Researcher: Which surface does this nanobody cover on its target, an MPN domain-containing protein from Sphingobium?

The target sequence: MPFQANCELGAVDLYDAQGLLIERITLIGDHHSLAIDLAHLVPRLLACPCRTVILHHSHPSGRAEPSEADIAATRAVAGLLRLFGMQLHDHVIVGAQARFSFRGEGLI

The starting nanobody: QVQLVESGGGLVQAGGSLRLSCAASGNISSMVRVGWYRQTPGSQRELVATILRILGRFAGNTNYVDSVKGRFTISGDNAKNTVYLQMSSLKPEDTAVYYCNLSRSLFATSDEYSYWGQGTQVTVSS

Predicted structure:
């Protein structure tokens, strides 16, 4: 999905055990947070030899700072991935002029 | 195939600054990580800085070896497929050949997964 001013666009990048990109799953959120549909994510995780995941999205406001909802959702995804024997490597938020890395800021 | 060309090295006095460039050519659509490494004679190559490619852009997490934190910055120009290493407050111990590595693996730098440039010399005089 292309970027839109009032919509968050995001993706879940799936990597194999060697760290090679397997697949990208596109996600769409509202203007304040990324909505992650776990019911659609789980079958995709089970369908491929994924070991490592990077989550990323853009904020319509152009700010790169995570909301409290972003932090909660990121930790829920990290927990889910651990149940499947996988790891959340990072969550990156891209704003108009800045970016935020959850791993770089110590939040995961 | 992918080719990497480093440039921007040279001789600089301690406390000075240099900007290294690594221009990538060829199909880099599968590449997920870029790094700068350095090597002195008789030693192994040492990681200096990395940046991840996300959505085909040099926009992911950056990482630095402790000895360069706060002095070096890795960044990229997506339109030019070029990665930079901005080096400031240079010290004589930063003297080395600097290499660029572009990898399709989040983890590995071996030849199966990555490409190396030929290197550019940085010499910091006291």
């Amino acid at each position: 999905m292309p970027f839109q001013a009032n919509c968050e666009l995001g993706a879940v990048d799936l990597y194999d055990a060697q760290g090679l990109l397997i697949e990208r799953i596109t996600l769409i959120g509202d203007h304040h947070s990324l909505a992650i549909d776990l019911a659609h994510l789980v079958p995709r995780l089970l369908a491929c030899p994924c070991r490592t995941v990077i989550l990323h999205h853009s904020h319509p406001s152009g700010r790169a700072e995570p909301s409290e909802a972003d932090i909660a959702a990121t930790r829920a995804v990290a927990g889910l991935l651990r149940l499947f024997g996988m790891q959340l490597h990072d969550h990156v938020i891209v704003g108009a002029q800045a970016r935020f890395s959850f791993r770089g800021e110590g939040l995961i | 195939q992918v080719q990497l060309v480093e440039s921007g090295g040279g001789l600089v006095q301690a406390g000075g600054s240099l900007r290294l460039s690594c221009a990538a050519s060829g199909n880099i659509s599968s590449m997920v990580r870029v790094g700068w490494y350095r090597q002195t004679p008789g030693s192994q190559r040492e990681l200096v800085a990395t940046i991840l490619r996300i959505l085909g852009r040099f926009a992911g997490n950056t990482n630095y070896v402790d000895s360069v934190k706060g002095r070096f910055t890795i960044s990229g120009d997506n339109a030019k497929n070029t990665v930079y290493l901005q080096m400031s407050s240079l010290k004589p111990e930063d003297t080395a050949v600097y290499y660029c590595n572009l990898s399709r693996s989040l983890f590995a730098t071996s030849d199966e997964y990555s490409y190396w440039g030929q290197g550019t010399q940085v010499t910091v005089s006291s």

Modeller: It covers several strands and the loop around target Gln18 and Gly19. CDR3 lies on that loop, CDR1 meets target Tyr15, and CDR2 rests on the strands near target His56. Numbering is sequential along each chain, with no antibody scheme. Every structure and binding effect here is computed, not measured.

Researcher: How does Y113L affect the predicted favourability of binding?

Modeller: It drops sharply. Tyr113 in CDR3 packs against target Gln18 and Leu20, whereas the leucine variant has no reliable docked position. Leucine probably cannot replace the ring's broad surface.

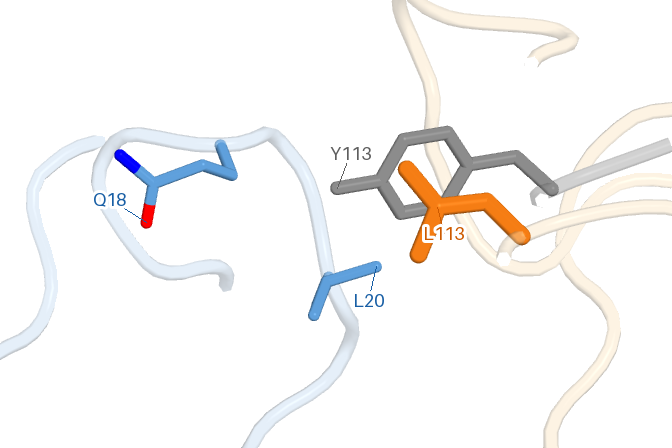
Y113L beside target Gln18 and Leu20, with the old side chain gray, the new one orange and target residues blue. Throughout, dashed lines are the polar contacts of just the one model drawn; the text goes by what most predictions agree on, which may be fewer bonds.

Researcher: True or false: L55R strengthens binding.

Modeller: True, predicted binding improves, making this the running best. In CDR2, Leu55 touches target Arg24 and His56; arginine keeps His56 and trades Arg24 for Ala11. Binder Leu106 also gains target Ile54. A long, charge-tipped side chain may suit this partly polar patch.

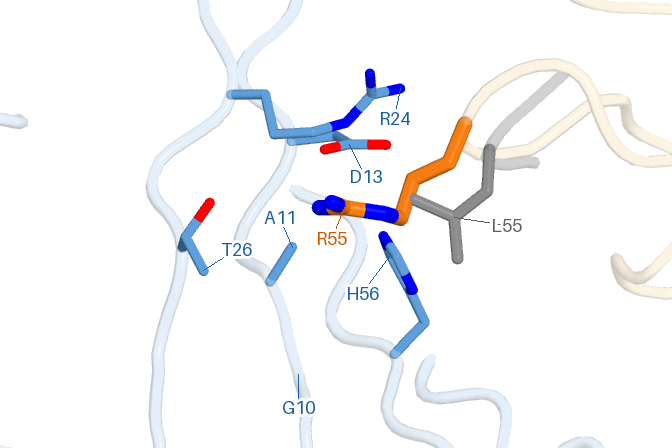
L55R with target Ala11, Asp13, Arg24 and His56.

Researcher: Does I51T+R104M+L106M tend to improve or spoil binding?

Modeller: It tends to spoil it in the prediction. Thr51 loses isoleucine's faint contact with target Arg99, and Met104 only grazes target Leu20, where arginine packs. Met106 keeps the backbone hydrogen bond to target Gly19 but exchanges target Ile54 for Thr52 and His89. No single mutation can be blamed.

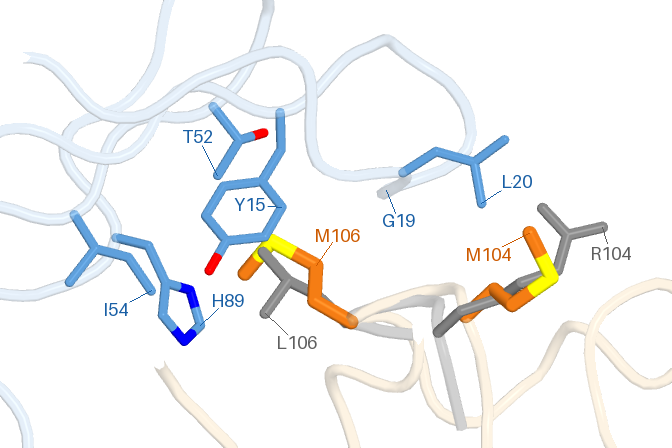
L106M and R104M with target Tyr15, Gly19, Leu20, Thr52, Ile54 and His89.

Researcher: Good or bad for binding: I54K?

Modeller: Very bad, by the prediction. Binder Ile54 sits against target His56 and Val92, and with lysine the complex has no dependable arrangement. Burying a charge against that largely nonpolar spot is probably costly.

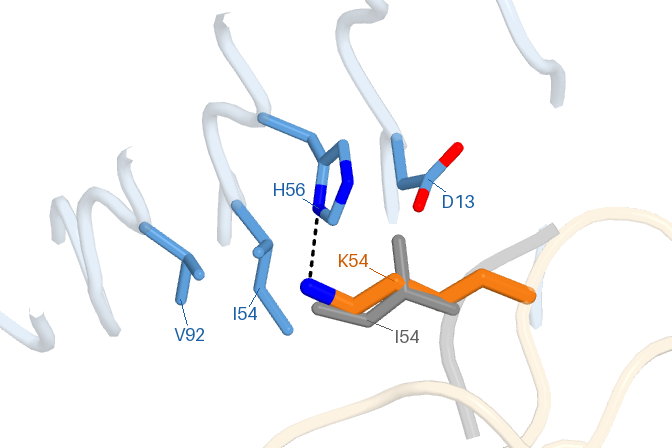
I54K with target Asp13, Ile54, His56 and Val92.

Researcher: What does V32P+L106I do to predicted binding?

Modeller: It goes down. Proline in CDR1 loses valine's contact with target Tyr15. Ile106 keeps leucine's contacts and adds target His89, so I suspect the proline, though this pair cannot establish that.

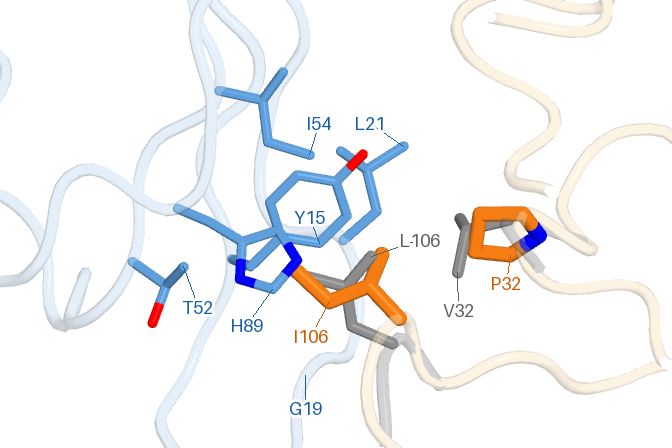
L106I and V32P with target Tyr15, Gly19, Leu21, Ile54 and His89.

Researcher: True or false: R55Y+S105H strengthens binding.

Modeller: False; predicted binding gets much weaker. In the running best, Arg55 lies on target Ala11 and His56, and Ser105 hydrogen-bonds to the backbone of target Gln18. The variant finds no convincing placement, perhaps because either new ring crowds its site.

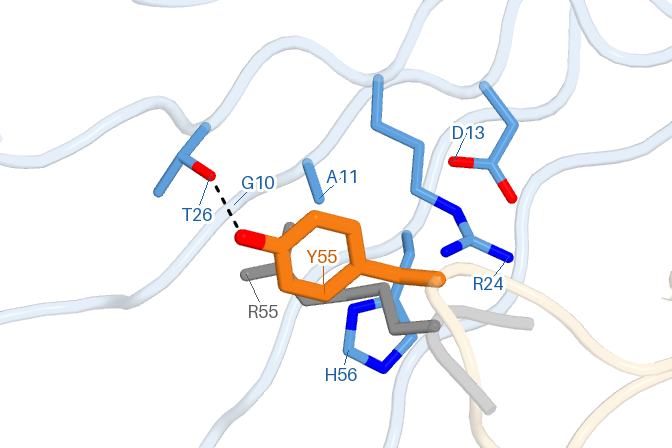
R55Y with target Ala11, Asp13, Arg24 and His56.

Researcher: Does L52I+R104N improve or spoil binding?

Modeller: It is predicted to spoil it badly, leaving no trustworthy docking. Leu52 only brushes target Ile54 and His89, while Arg104 rests on target Leu20. Asparagine may be too short, or isoleucine's branching may disturb CDR2.

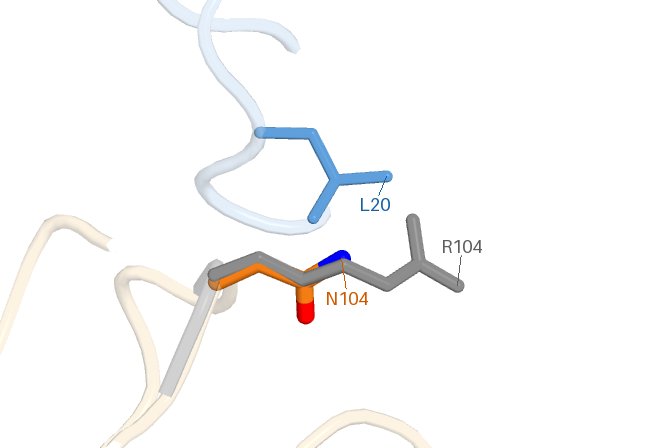
R104N laid onto the earlier design's pose, beside target Leu20.

Researcher: Good or bad: I51Y+I54A+R55S?

Modeller: Neither, as modelled, so the running best stays. Tyr51 makes no lasting contact, and the small Ala54 and Ser55 give up target His56, Val92 and Ala11, just skimming Arg24. Binder Phe58 now covers target Gly10, Ala11 and His56, which may compensate.

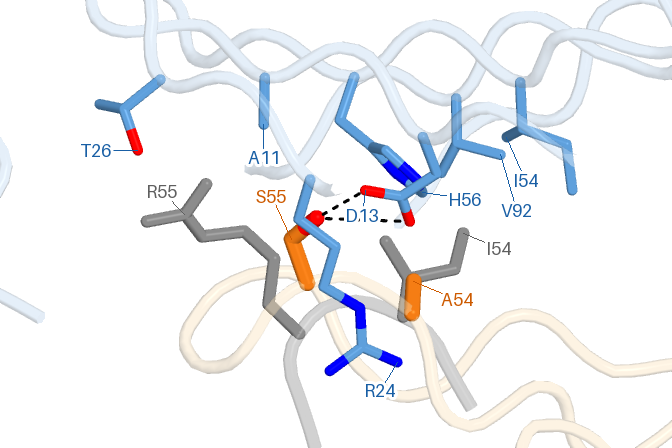
R55S and I54A with target Ala11, Arg24, His56 and Val92.

Researcher: How does F107E affect the computed favourability of binding?

Modeller: It falls steeply. Phe107 lies over target Gln18 and Gly19; glutamate holds neither, and binder Leu106 loses its packing on Gly19. Glycine leaves the backbone exposed, which probably suits a flat ring better than a charge.

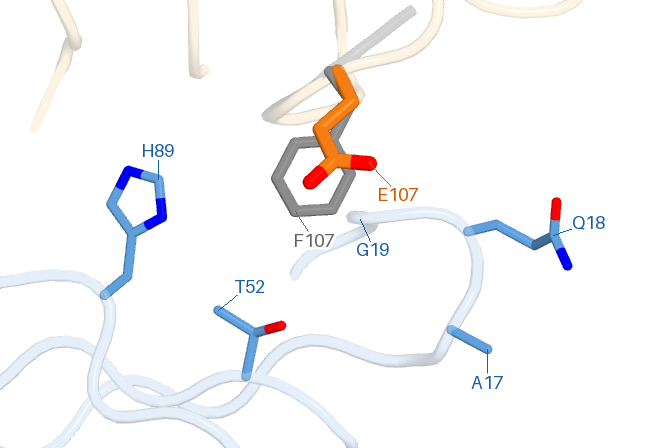
F107E with target Ala17, Gln18 and Gly19.

Researcher: True or false: F58L+R104S+Y113L strengthens binding.

Modeller: False; it is predicted to be far weaker, with no settled position on the target. Phe58 has no stable contact to lose, but Arg104 and Tyr113 both touch target Leu20. Y113L already fails alone and could account for this.

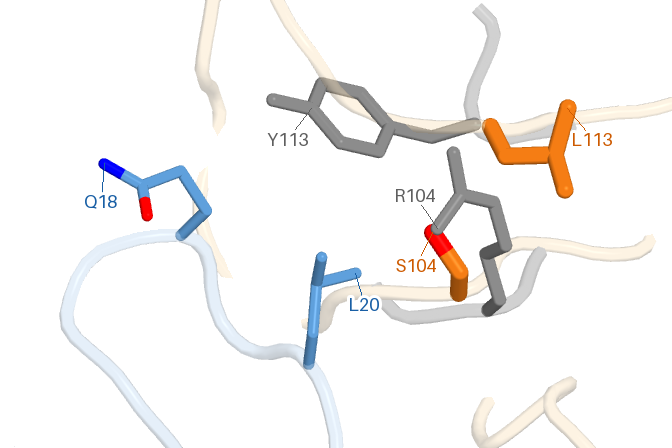
R104S and Y113L laid onto the earlier design's pose, beside target Gln18 and Leu20.

Researcher: Does Y113F improve or spoil binding?

Modeller: It spoils predicted binding, though less than leucine does. The ring keeps target Leu20 and also meets Gln18. Elsewhere, binder Arg55 gains a salt bridge to target Asp13, while binder Ile54 loses target Val92. The hydroxyl seems to matter, but the contacts don't show why.

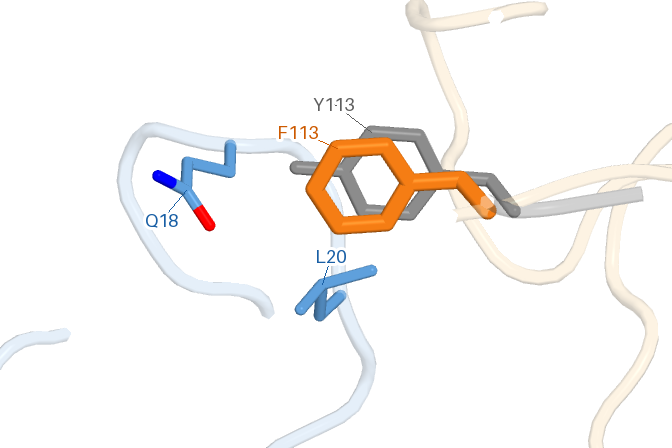
Y113F with target Gln18 and Leu20.

Researcher: Good or bad: R57G+L106I?

Modeller: Good, by the prediction, and both mutations carry forward. Binder position 57 has no consistent target contact before or after. Ile106 keeps target Tyr15 and the Gly19 backbone bond, swapping target Ile54 for His89. Binder Val32 gains target Leu21, and binder Arg53 forms a backbone hydrogen bond to target Arg24. Glycine may let CDR2 settle differently, but the credit cannot be divided.

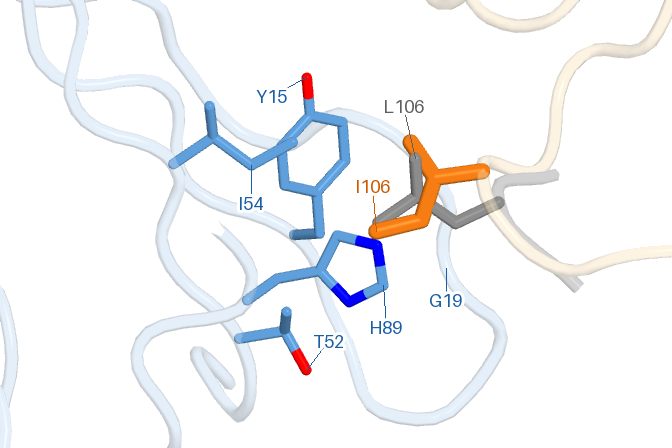
L106I with target Tyr15, Gly19, Ile54 and His89.

Researcher: What happens to predicted binding with R104K+F107L?

Modeller: It goes down. Lys104 skims target Gly19, Leu20 and Leu21 as arginine now does, and Leu107 retains Gln18 and Gly19. The unchanged partners don't explain the loss, though leucine may cover the loop less fully than a ring.

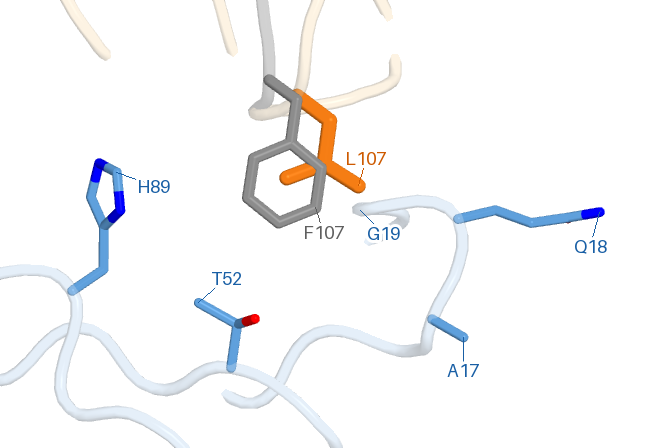
F107L with target Ala17, Gln18 and Gly19.

Researcher: True or false: V32P alone strengthens binding.

Modeller: False; modelled binding gets weaker. Valine touches target Tyr15 and Leu21, proline holds neither, and binder Arg53 loses its bond to target Arg24. Proline's constrained backbone may reshape CDR1, which also fits the earlier V32P+L106I result.

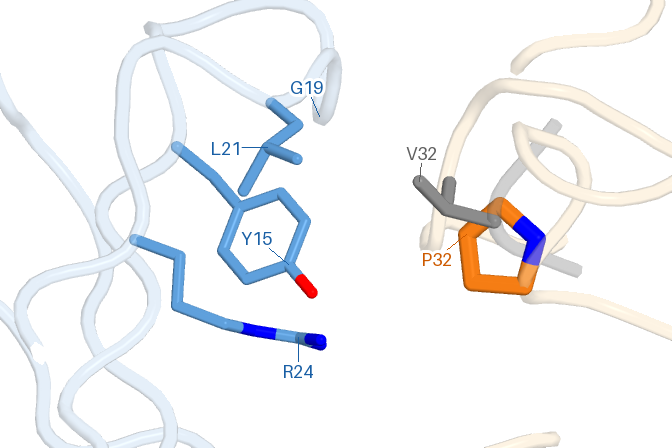
V32P with target Tyr15, Gly19, Leu21 and Arg24.

Researcher: Does R53L+T109E+S110N improve or spoil binding?

Modeller: It improves predicted binding and becomes the running best. Leu53 keeps the backbone bond to target Arg24, and Glu109, like threonine, has no regular target partner. Asn110 adds a hydrogen bond to the backbone of target Gln18, which serine lacks. Binder Gly60 replaces Phe58 in bonding to target Arg99. Asparagine's longer reach may help, but its effect isn't isolated.

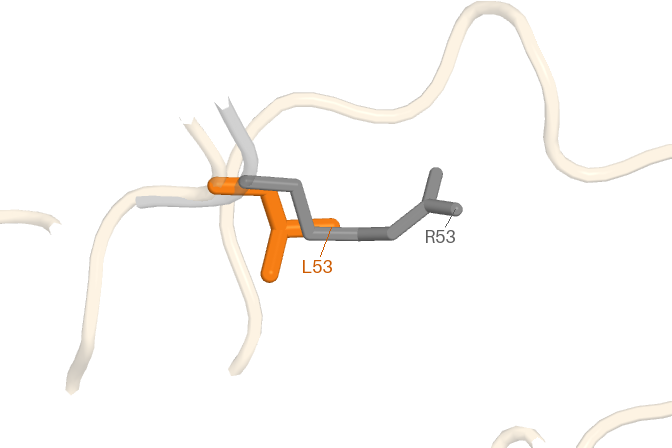
R53L, with no target residue close enough to be drawn.

Researcher: Good or bad: F107L+Y113E?

Modeller: Very bad in the prediction, with no credible bound arrangement. Phe107 covers target Gln18 and Gly19, and Tyr113 covers Gln18 and Leu20. Removing both rings probably strips too much packing from that loop.

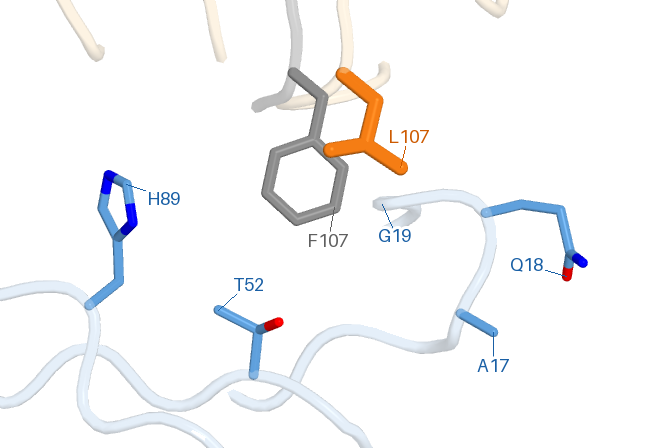
F107L with target Ala17, Gln18 and Gly19.

Researcher: Which design is best overall?

Modeller: The one carrying R53L+L55R+R57G+L106I+T109E+S110N. It is predicted to bind far better than the start, with moderate confidence in its interface.

Its sequence: QVQLVESGGGLVQAGGSLRLSCAASGNISSMVRVGWYRQTPGSQRELVATILLIRGGFAGNTNYVDSVKGRFTISGDNAKNTVYLQMSSLKPEDTAVYYCNLSRSIFAENDEYSYWGQGTQVTVSS

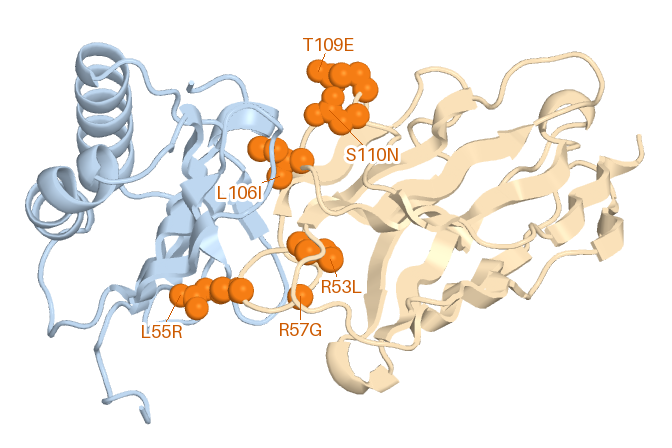
The whole final complex, with the target pale blue, the binder pale orange and side chains that differ from the start as orange spheres.

Researcher: What does this target want from a binder?

Modeller: The predictions favour covering the target's Gln18–Leu20 loop with aromatic rings, Phe107 and Tyr113, hydroxyl included. That loop's backbone takes hydrogen bonds from the small polar Ser105 and Asn110 and from the main chain of Ile106. Aliphatic side chains at binder positions 32 and 106 suit target Tyr15.

On the strands, they favour nonpolar binder Ile54 against target His56 and Val92, and arginine over leucine at binder position 55, although smaller residues break even in a variant where Phe58 fills in. Backbone bonds to target Arg24 and Arg99 complete the interface.

They disfavour lysine at binder position 54, glutamate at 107, proline at 32 and losing the ring at 113. Every variant replacing binder Arg104 also fares worse, but always alongside other mutations, so its own role remains uncertain.